The binder covers a surface of strands, loops and helix on a TGS domain-containing protein from Gammaproteobacteria, where hydrophobic side chains lie beside exposed backbone and charged groups.

Target sequence: GRIMELPKGSTAVDFAYAVPTDVGNSCIACRINRRLAPLSEPLQSGSTVEIVSAPGARPNPTWLNFVVTGKARTHIRHALKLQR

The binder is a nanobody that starts as: QVQLVESGGGSVQAGGSLRLSCAASGYTSSIYGMGWFRQAPGKEREGVAALSTRIGMTYYADSVKGRFTVSLDNAKNTVYLQMNSLKPEDTALYYCAAKGRRFAIGLDAYIYDYWGQGTQVTVSA

Folding the sequences together gives this model.
Amino acid sequence: GRIMELPKGSTAVDFAYAVPTDVGNSCIACRINRRLAPLSEPLQSGSTVEIVSAPGARPNPTWLNFVVTGKARTHIRHALKLQR
Amino acid sequence: QVQLVESGGGSVQAGGSLRLSCAASGYTSSIYGMGWFRQAPGKEREGVAALSTRIGMTYYADSVKGRFTVSLDNAKNTVYLQMNSLKPEDTALYYCAAKGRRFAIGLDAYIYDYWGQGTQVTVSA
Repeated sequence: GRIMELPKGSTAVDFAYAVPTDVGNSCIACRINRRLAPLSEPLQSGSTVEIVSAPGARPNPTWLNFVVTGKARTHIRHALKLQR
Repeated sequence: QVQLVESGGGSVQAGGSLRLSCAASGYTSSIYGMGWFRQAPGKEREGVAALSTRIGMTYYADSVKGRFTVSLDNAKNTVYLQMNSLKPEDTALYYCAAKGRRFAIGLDAYIYDYWGQGTQVTVSA
């Protein structure tokens, strides 16, 4: 059990892919401090973040334009390859 | 079905340190995060520090950043709060909390499902 922080600039999509399951692929929205927010919004210190997910959802290619973690990029690319 | 028991509270002079412990028992496989909240008399309960138990992300209130450290011992299902450089303003009843929501993280109390009874921390000038 080690504590790992997400890098500066991380977004809700980066968080969604950090969870052990592939919740990132099913992510459709997020709430930051109880309010809907753009998935591209960088997370701030002290914010509360919730992921809204839906069965059957697929990653948006534009997520590659803002995610900062390698895990998110790798999983997004993999899921996009399988969509065809 | 999760029980949380805090310990380690007490009185200390300003500048001192305390370490709080919170042991989780019961159906602990359902816990995805743990954290510390505090409530001073006449004030609203506020989040102090939290971590995701599965991915190790940590969050701190600005007022304690650099002074407090949250950590986890997975083998014992126990979260700790190391409080250094304590100030009179840190005086409060400190609660341990745990959440079963795997897709949320942060310091807002509404995402936390299980709560301890609290342990008092008093910091004298």

All structures and binding effects here are computed, not measured. Numbering runs sequentially along each chain, not by an antibody scheme. Residues belong to the binder unless marked as the target's.

## Positions 102 and 103

What does R102G+F103D do in CDR3?

It is predicted to boost binding over the start and is carried forward. R102 has no steady partner, while G102 grazes target F15, V19 and T21. D103 gives up the phenylalanine's packing on target I51 but keeps its backbone hydrogen bond there and its contact with target V23. Y32 now meets target P20 and T21, and R101 meets target E50. Smaller side chains may let the loops settle closer.

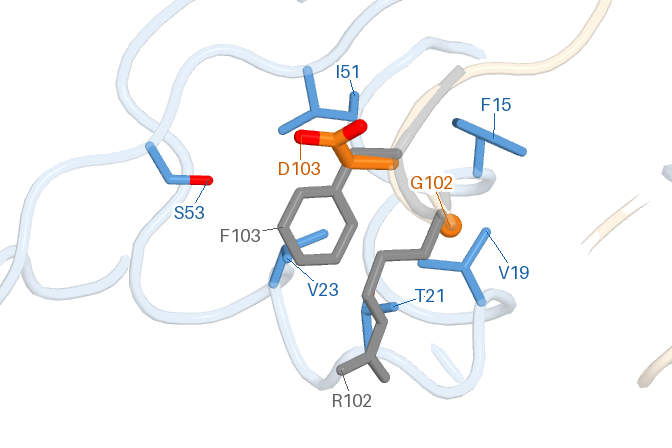
R102G+F103D near target F15, V23 and I51, with old side chains gray, new ones orange and target residues blue. Each close-up shows one of several predicted models, with close polar atoms joined by dashes; the text counts only contacts that most of the models share.

## Positions 55 and 58

How does CDR2 respond to I55T+T58N?

The mutant scores far below the best design so far, with no reliable bound pose. Beforehand, I55 only brushes a hydrophobic patch around target M4, A18 and V19, and T58 skims target E5. Such light contacts hardly explain the drop, though polar threonine may suit that patch poorly.

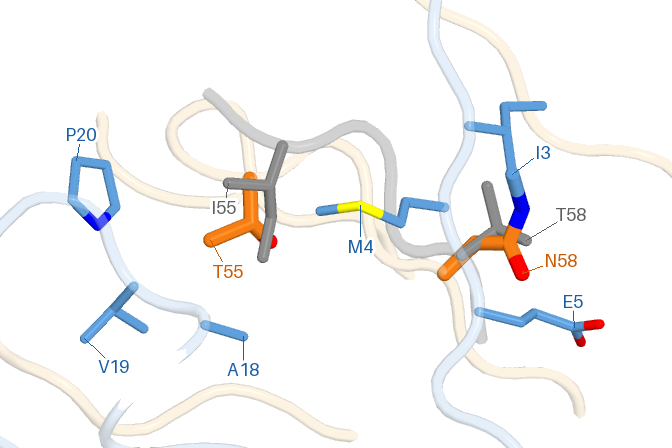
I55T+T58N beside target M4, E5, A18 and V19.

## Positions 104 and 108

What follows from A104G+D108Y in CDR3?

The pair is predicted to be severely damaging and cannot be placed with confidence. Glycine removes the methyl group that rests on target E50. Tyrosine replaces an aspartate that hydrogen-bonds to target T48, and its ring may be too bulky there.

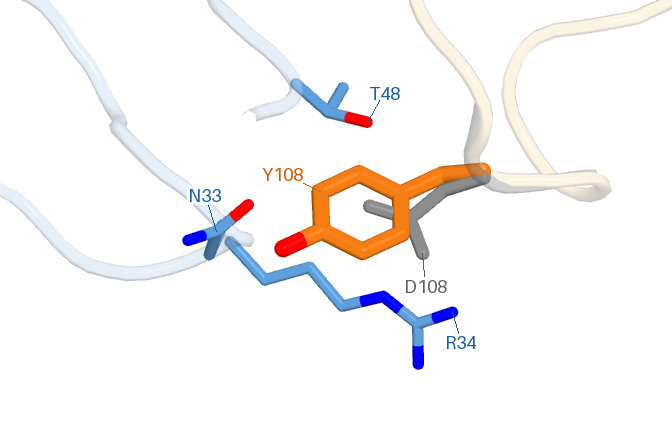
D108Y overlaid on the earlier pose, near target N33, R34 and T48.

## Positions 55 and 106

Where does I55V+G106R, spanning CDR2 and CDR3, leave the design?

It comes out far behind in the prediction, with its pose unresolved. Valine merely shortens a side chain in light contact around target A18. Arginine is the likelier cause, since G106 passes close to target S47 and T48 and may have no room for a side chain.

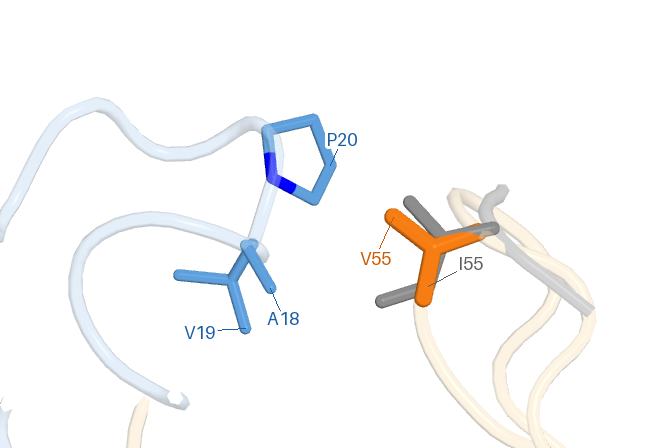
I55V overlaid on the earlier pose, near target A18, V19 and P20.

## Positions 32 and 101

What about Y32P+R101T, in CDR1 and CDR3?

This is predicted to diminish binding sharply, and no dependable pose emerges. Proline removes the ring that lies against target P20 and T21, while threonine cannot replace the arginine's salt bridge to target E50. Either loss could be responsible.

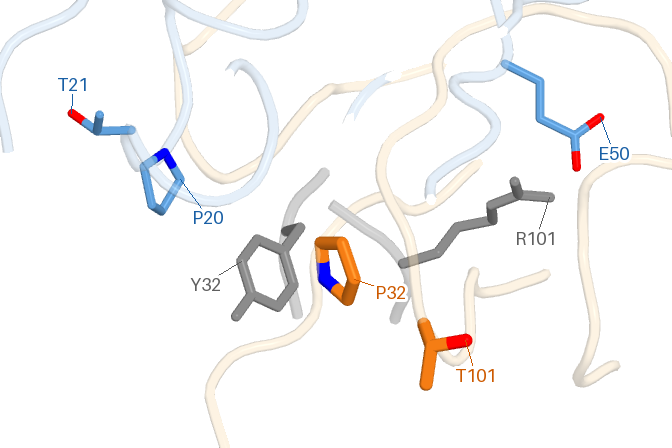
Y32P+R101T with target P20, T21 and E50.

## Positions 54 and 59

How does R54G+Y59W fare in CDR2?

It is predicted to be advantageous and becomes the best design so far. Y59 rests only on target G46, whereas W59 spreads across target L43, S45 and G46 and hydrogen-bonds to the backbone of target S47. G54 retains just a trace of the arginine's contact with target P20.

Elsewhere, the backbones of G56 and Y60 gain hydrogen bonds to target M4 and S45 respectively, and L107 reaches target G46, although R101 stops packing on target E50. Tryptophan's broad ring and NH donor plausibly suit this target loop, but R54G may contribute too.

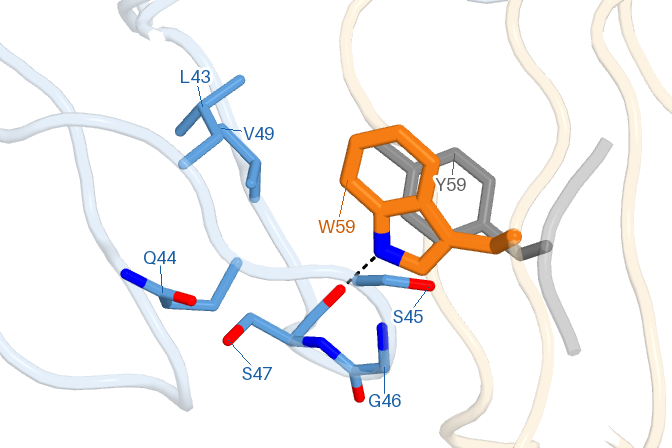
Y59W beside target L43, S45, G46 and S47.

## Positions 57 and 104

What happens with M57Y+A104V, in CDR2 and CDR3?

Predicted binding is greatly diminished, leaving no trustworthy pose. Flexible M57 fits against target L6 and F15 while its backbone bonds to target M4, and a rigid tyrosine may disrupt that fit. Valine adds bulk beside target E50, but this mutant cannot separate the effects.

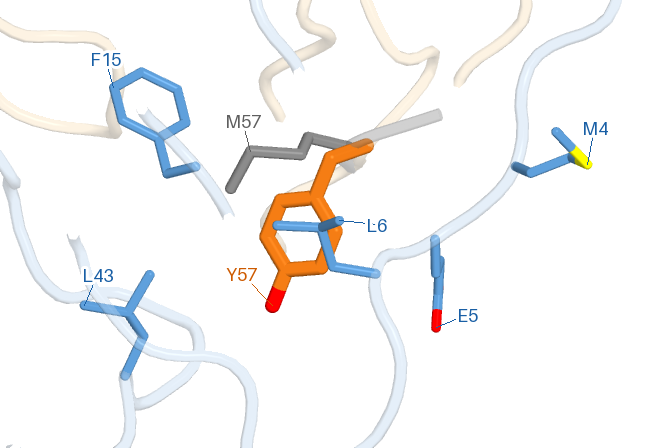
M57Y overlaid on the earlier pose, near target M4, L6 and F15.

## Positions 32 and 108

How does Y32I+D108E, in CDR1 and CDR3, compare?

It scores far below the best design so far, and its placement is uncertain. Isoleucine replaces the flat ring touching target T21. Glutamate keeps the charge of D108, but its extra length may spoil the hydrogen bonding to target T48.

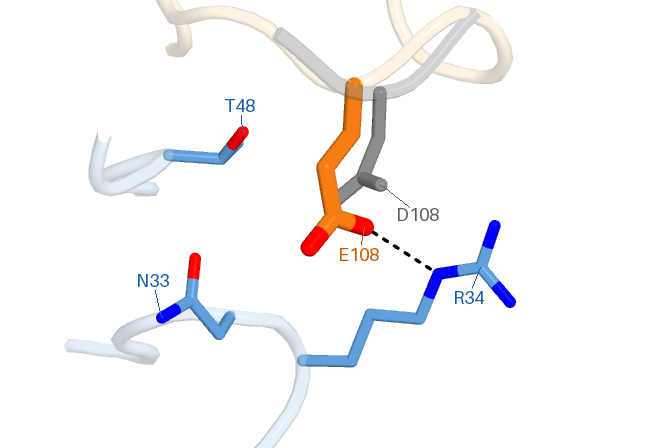
D108E near target N33, R34 and T48.

## Positions 105 and 108

What is the effect of I105W+D108T in CDR3?

It is predicted to be highly damaging, with no convincing pose. I105 sits against target F15 and pairs its backbone with target V49, which a large tryptophan could push away. Threonine also changes the shape and charge facing target T48.

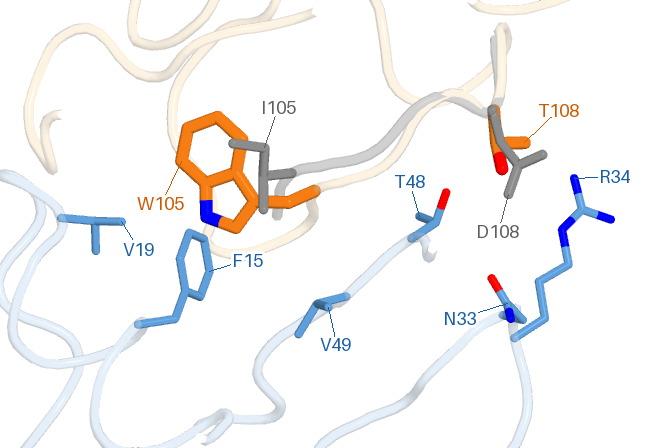
I105W+D108T overlaid on the earlier pose, near target F15, T48 and V49.

## Positions 55 and 103

Which way does I55V+D103Y, in CDR2 and CDR3, move the design?

The mutant comes out behind in the prediction. V55 still touches target A18, and Y103 adds packing on target V23 and I51 while keeping its backbone bond. However, Y32 loses target T21, G56 its bond to target M4, and R101 its salt bridge to target E50. The ring may buy local contact at the expense of the wider fit. Since I55V allows a pose here, suspicion of the earlier G106R grows.

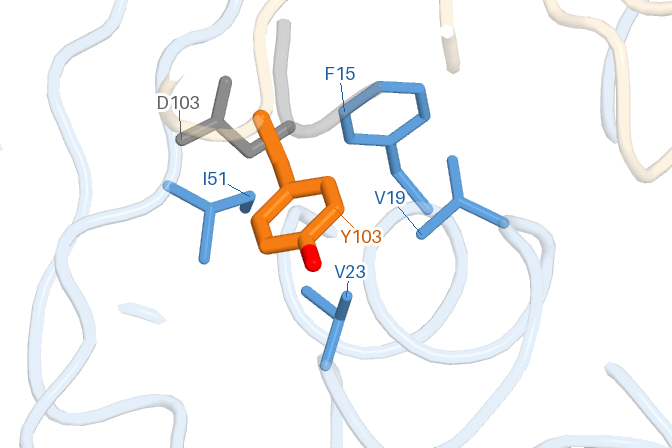
D103Y among target F15, V19, V23 and I51.

## Positions 101 and 106

How does CDR3 take R101L+G106Q?

The pair is predicted to diminish binding steeply and yields no reliable pose. Leucine has no charge to offer target E50, and glutamine may crowd target S47 and T48, which glycine only skirts.

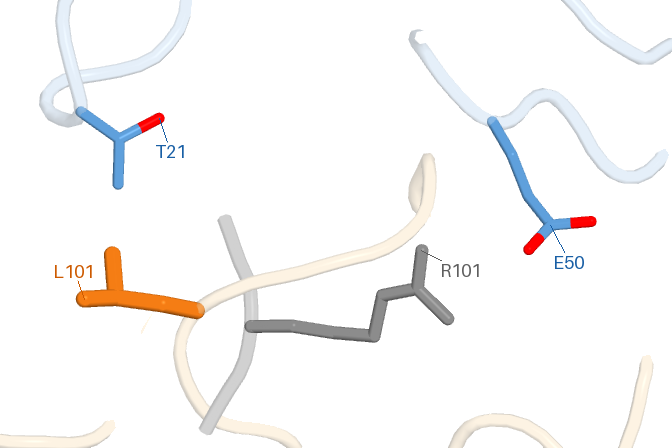
R101L overlaid on the earlier pose, near target T21 and E50.

## Positions 99 and 104

What comes of K99Y+A104V in CDR3?

This mutant comes out ahead in the prediction, and both mutations are kept. Neither K99 nor Y99 contacts the target steadily, and V104 leans on target E50 as alanine does. The gains lie elsewhere: W59 reaches target Q44, and the backbones of Y60 and G102 bond to target G46 and T21 respectively.

Contacts at the mutated positions do not explain the result, though a shift in loop shape might. With valine accommodated here, M57Y looks the likelier problem in M57Y+A104V.

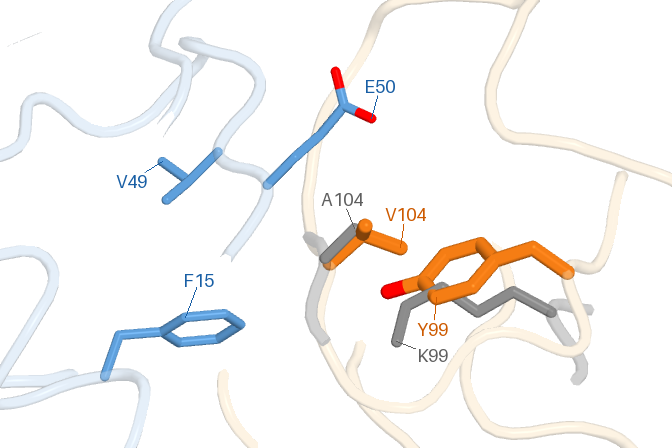
K99Y+A104V with target F15, V49 and E50.

## Positions 103 and 105

What does D103T+I105P mean for CDR3?

It scores far below the best design so far and has no dependable pose. D103 and I105 pair their backbones with target I51 and V49. Proline lacks a backbone NH and restricts the chain, so it probably disturbs this pairing and the packing on target F15. Threonine's share is unknown.

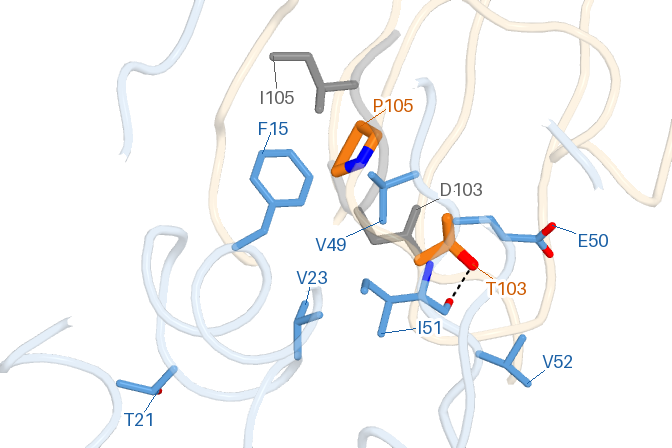
D103T+I105P beside target F15, V49 and I51.

## Positions 56 and 101

How does G56R+R101Y, in CDR2 and CDR3, turn out?

It is predicted to be strongly damaging. R56 keeps the backbone bond to target M4 and adds contact with target G1, R2 and I3. Yet Y101 finds no steady partner in place of target E50, and Y60 loses its bond to target G46. New contact at the target's chain end apparently cannot compensate.

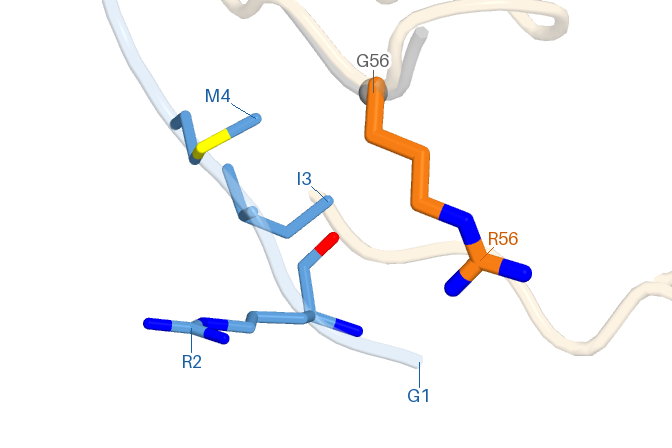
G56R beside target G1, R2, I3 and M4.

## Positions 101 and 107

What changes with R101K+L107I in CDR3?

The design falls far behind in the prediction. Lysine remains positive but fails to hold target E50, perhaps lacking arginine's reach and forked tip. I107 still touches target G46 but loses the backbone bond to target T48. L51 also leaves target I3, and Y60 no longer bonds to target G46. Even similar side chains can thus unsettle a modelled interface.

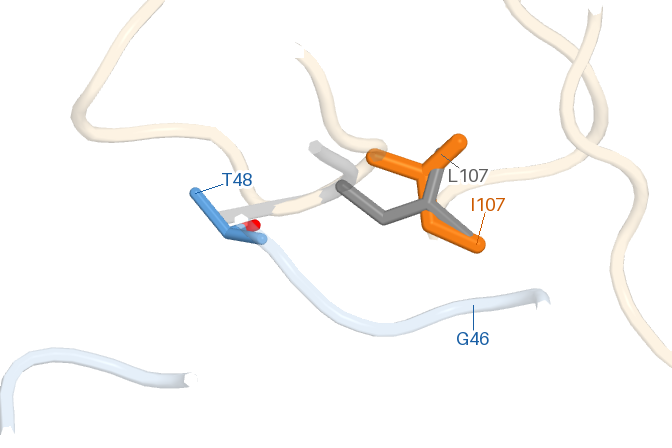
L107I next to target G46 and T48.

## Positions 59 and 106

Where does W59F+G106Y, in CDR2 and CDR3, stand?

It scores far below the best design so far, without a credible pose. Phenylalanine offers less surface to target L43 through G46 and lacks the ring NH that can bond to target S47. Tyrosine at 106 may collide with target S47 and T48.

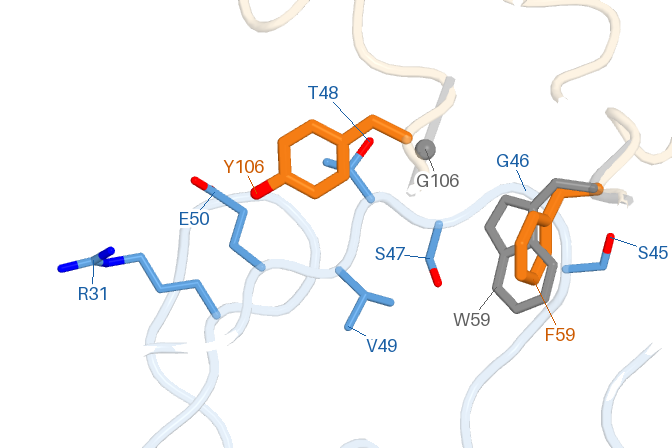
W59F+G106Y overlaid on the earlier pose, near target G46, S47 and T48.

## The resulting design

The best design overall carries R54G+Y59W+K99Y+R102G+F103D+A104V. It comes out far ahead of the start in the prediction, and its interface is modelled with moderate confidence.

Final sequence: QVQLVESGGGSVQAGGSLRLSCAASGYTSSIYGMGWFRQAPGKEREGVAALSTGIGMTWYADSVKGRFTVSLDNAKNTVYLQMNSLKPEDTALYYCAAYGRGDVIGLDAYIYDYWGQGTQVTVSA

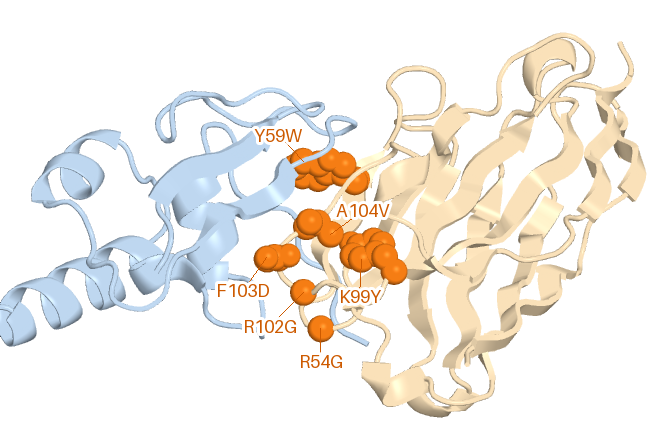
The final complex, with the target pale blue, the binder pale orange and side chains that differ from the start as orange spheres.

What does this target want from a binder?

The predictions favor backbone pairing, with positions 103 and 105 against target I51 and V49, and positions 56 and 58 against target M4. Around it they favor hydrophobic, nonaromatic side chains at 55, 57 and 105, covering target A18, L6 and F15. They also prefer tryptophan at 59 across target L43 to S47, tyrosine at 32 on target P20 and T21, arginine at 101 for target E50, and leucine at 107 with aspartate at 108 beside target T48. Small residues appear to suit 102, 103 and 106.

They disfavor a large side chain at 106, replacement of R101 or D108, a ring at 57, and proline or tryptophan at 105. Because the mutations come in pairs, each preference is an inference. Overall, the predictions favor added contact when the backbone bonds and the salt bridge survive it.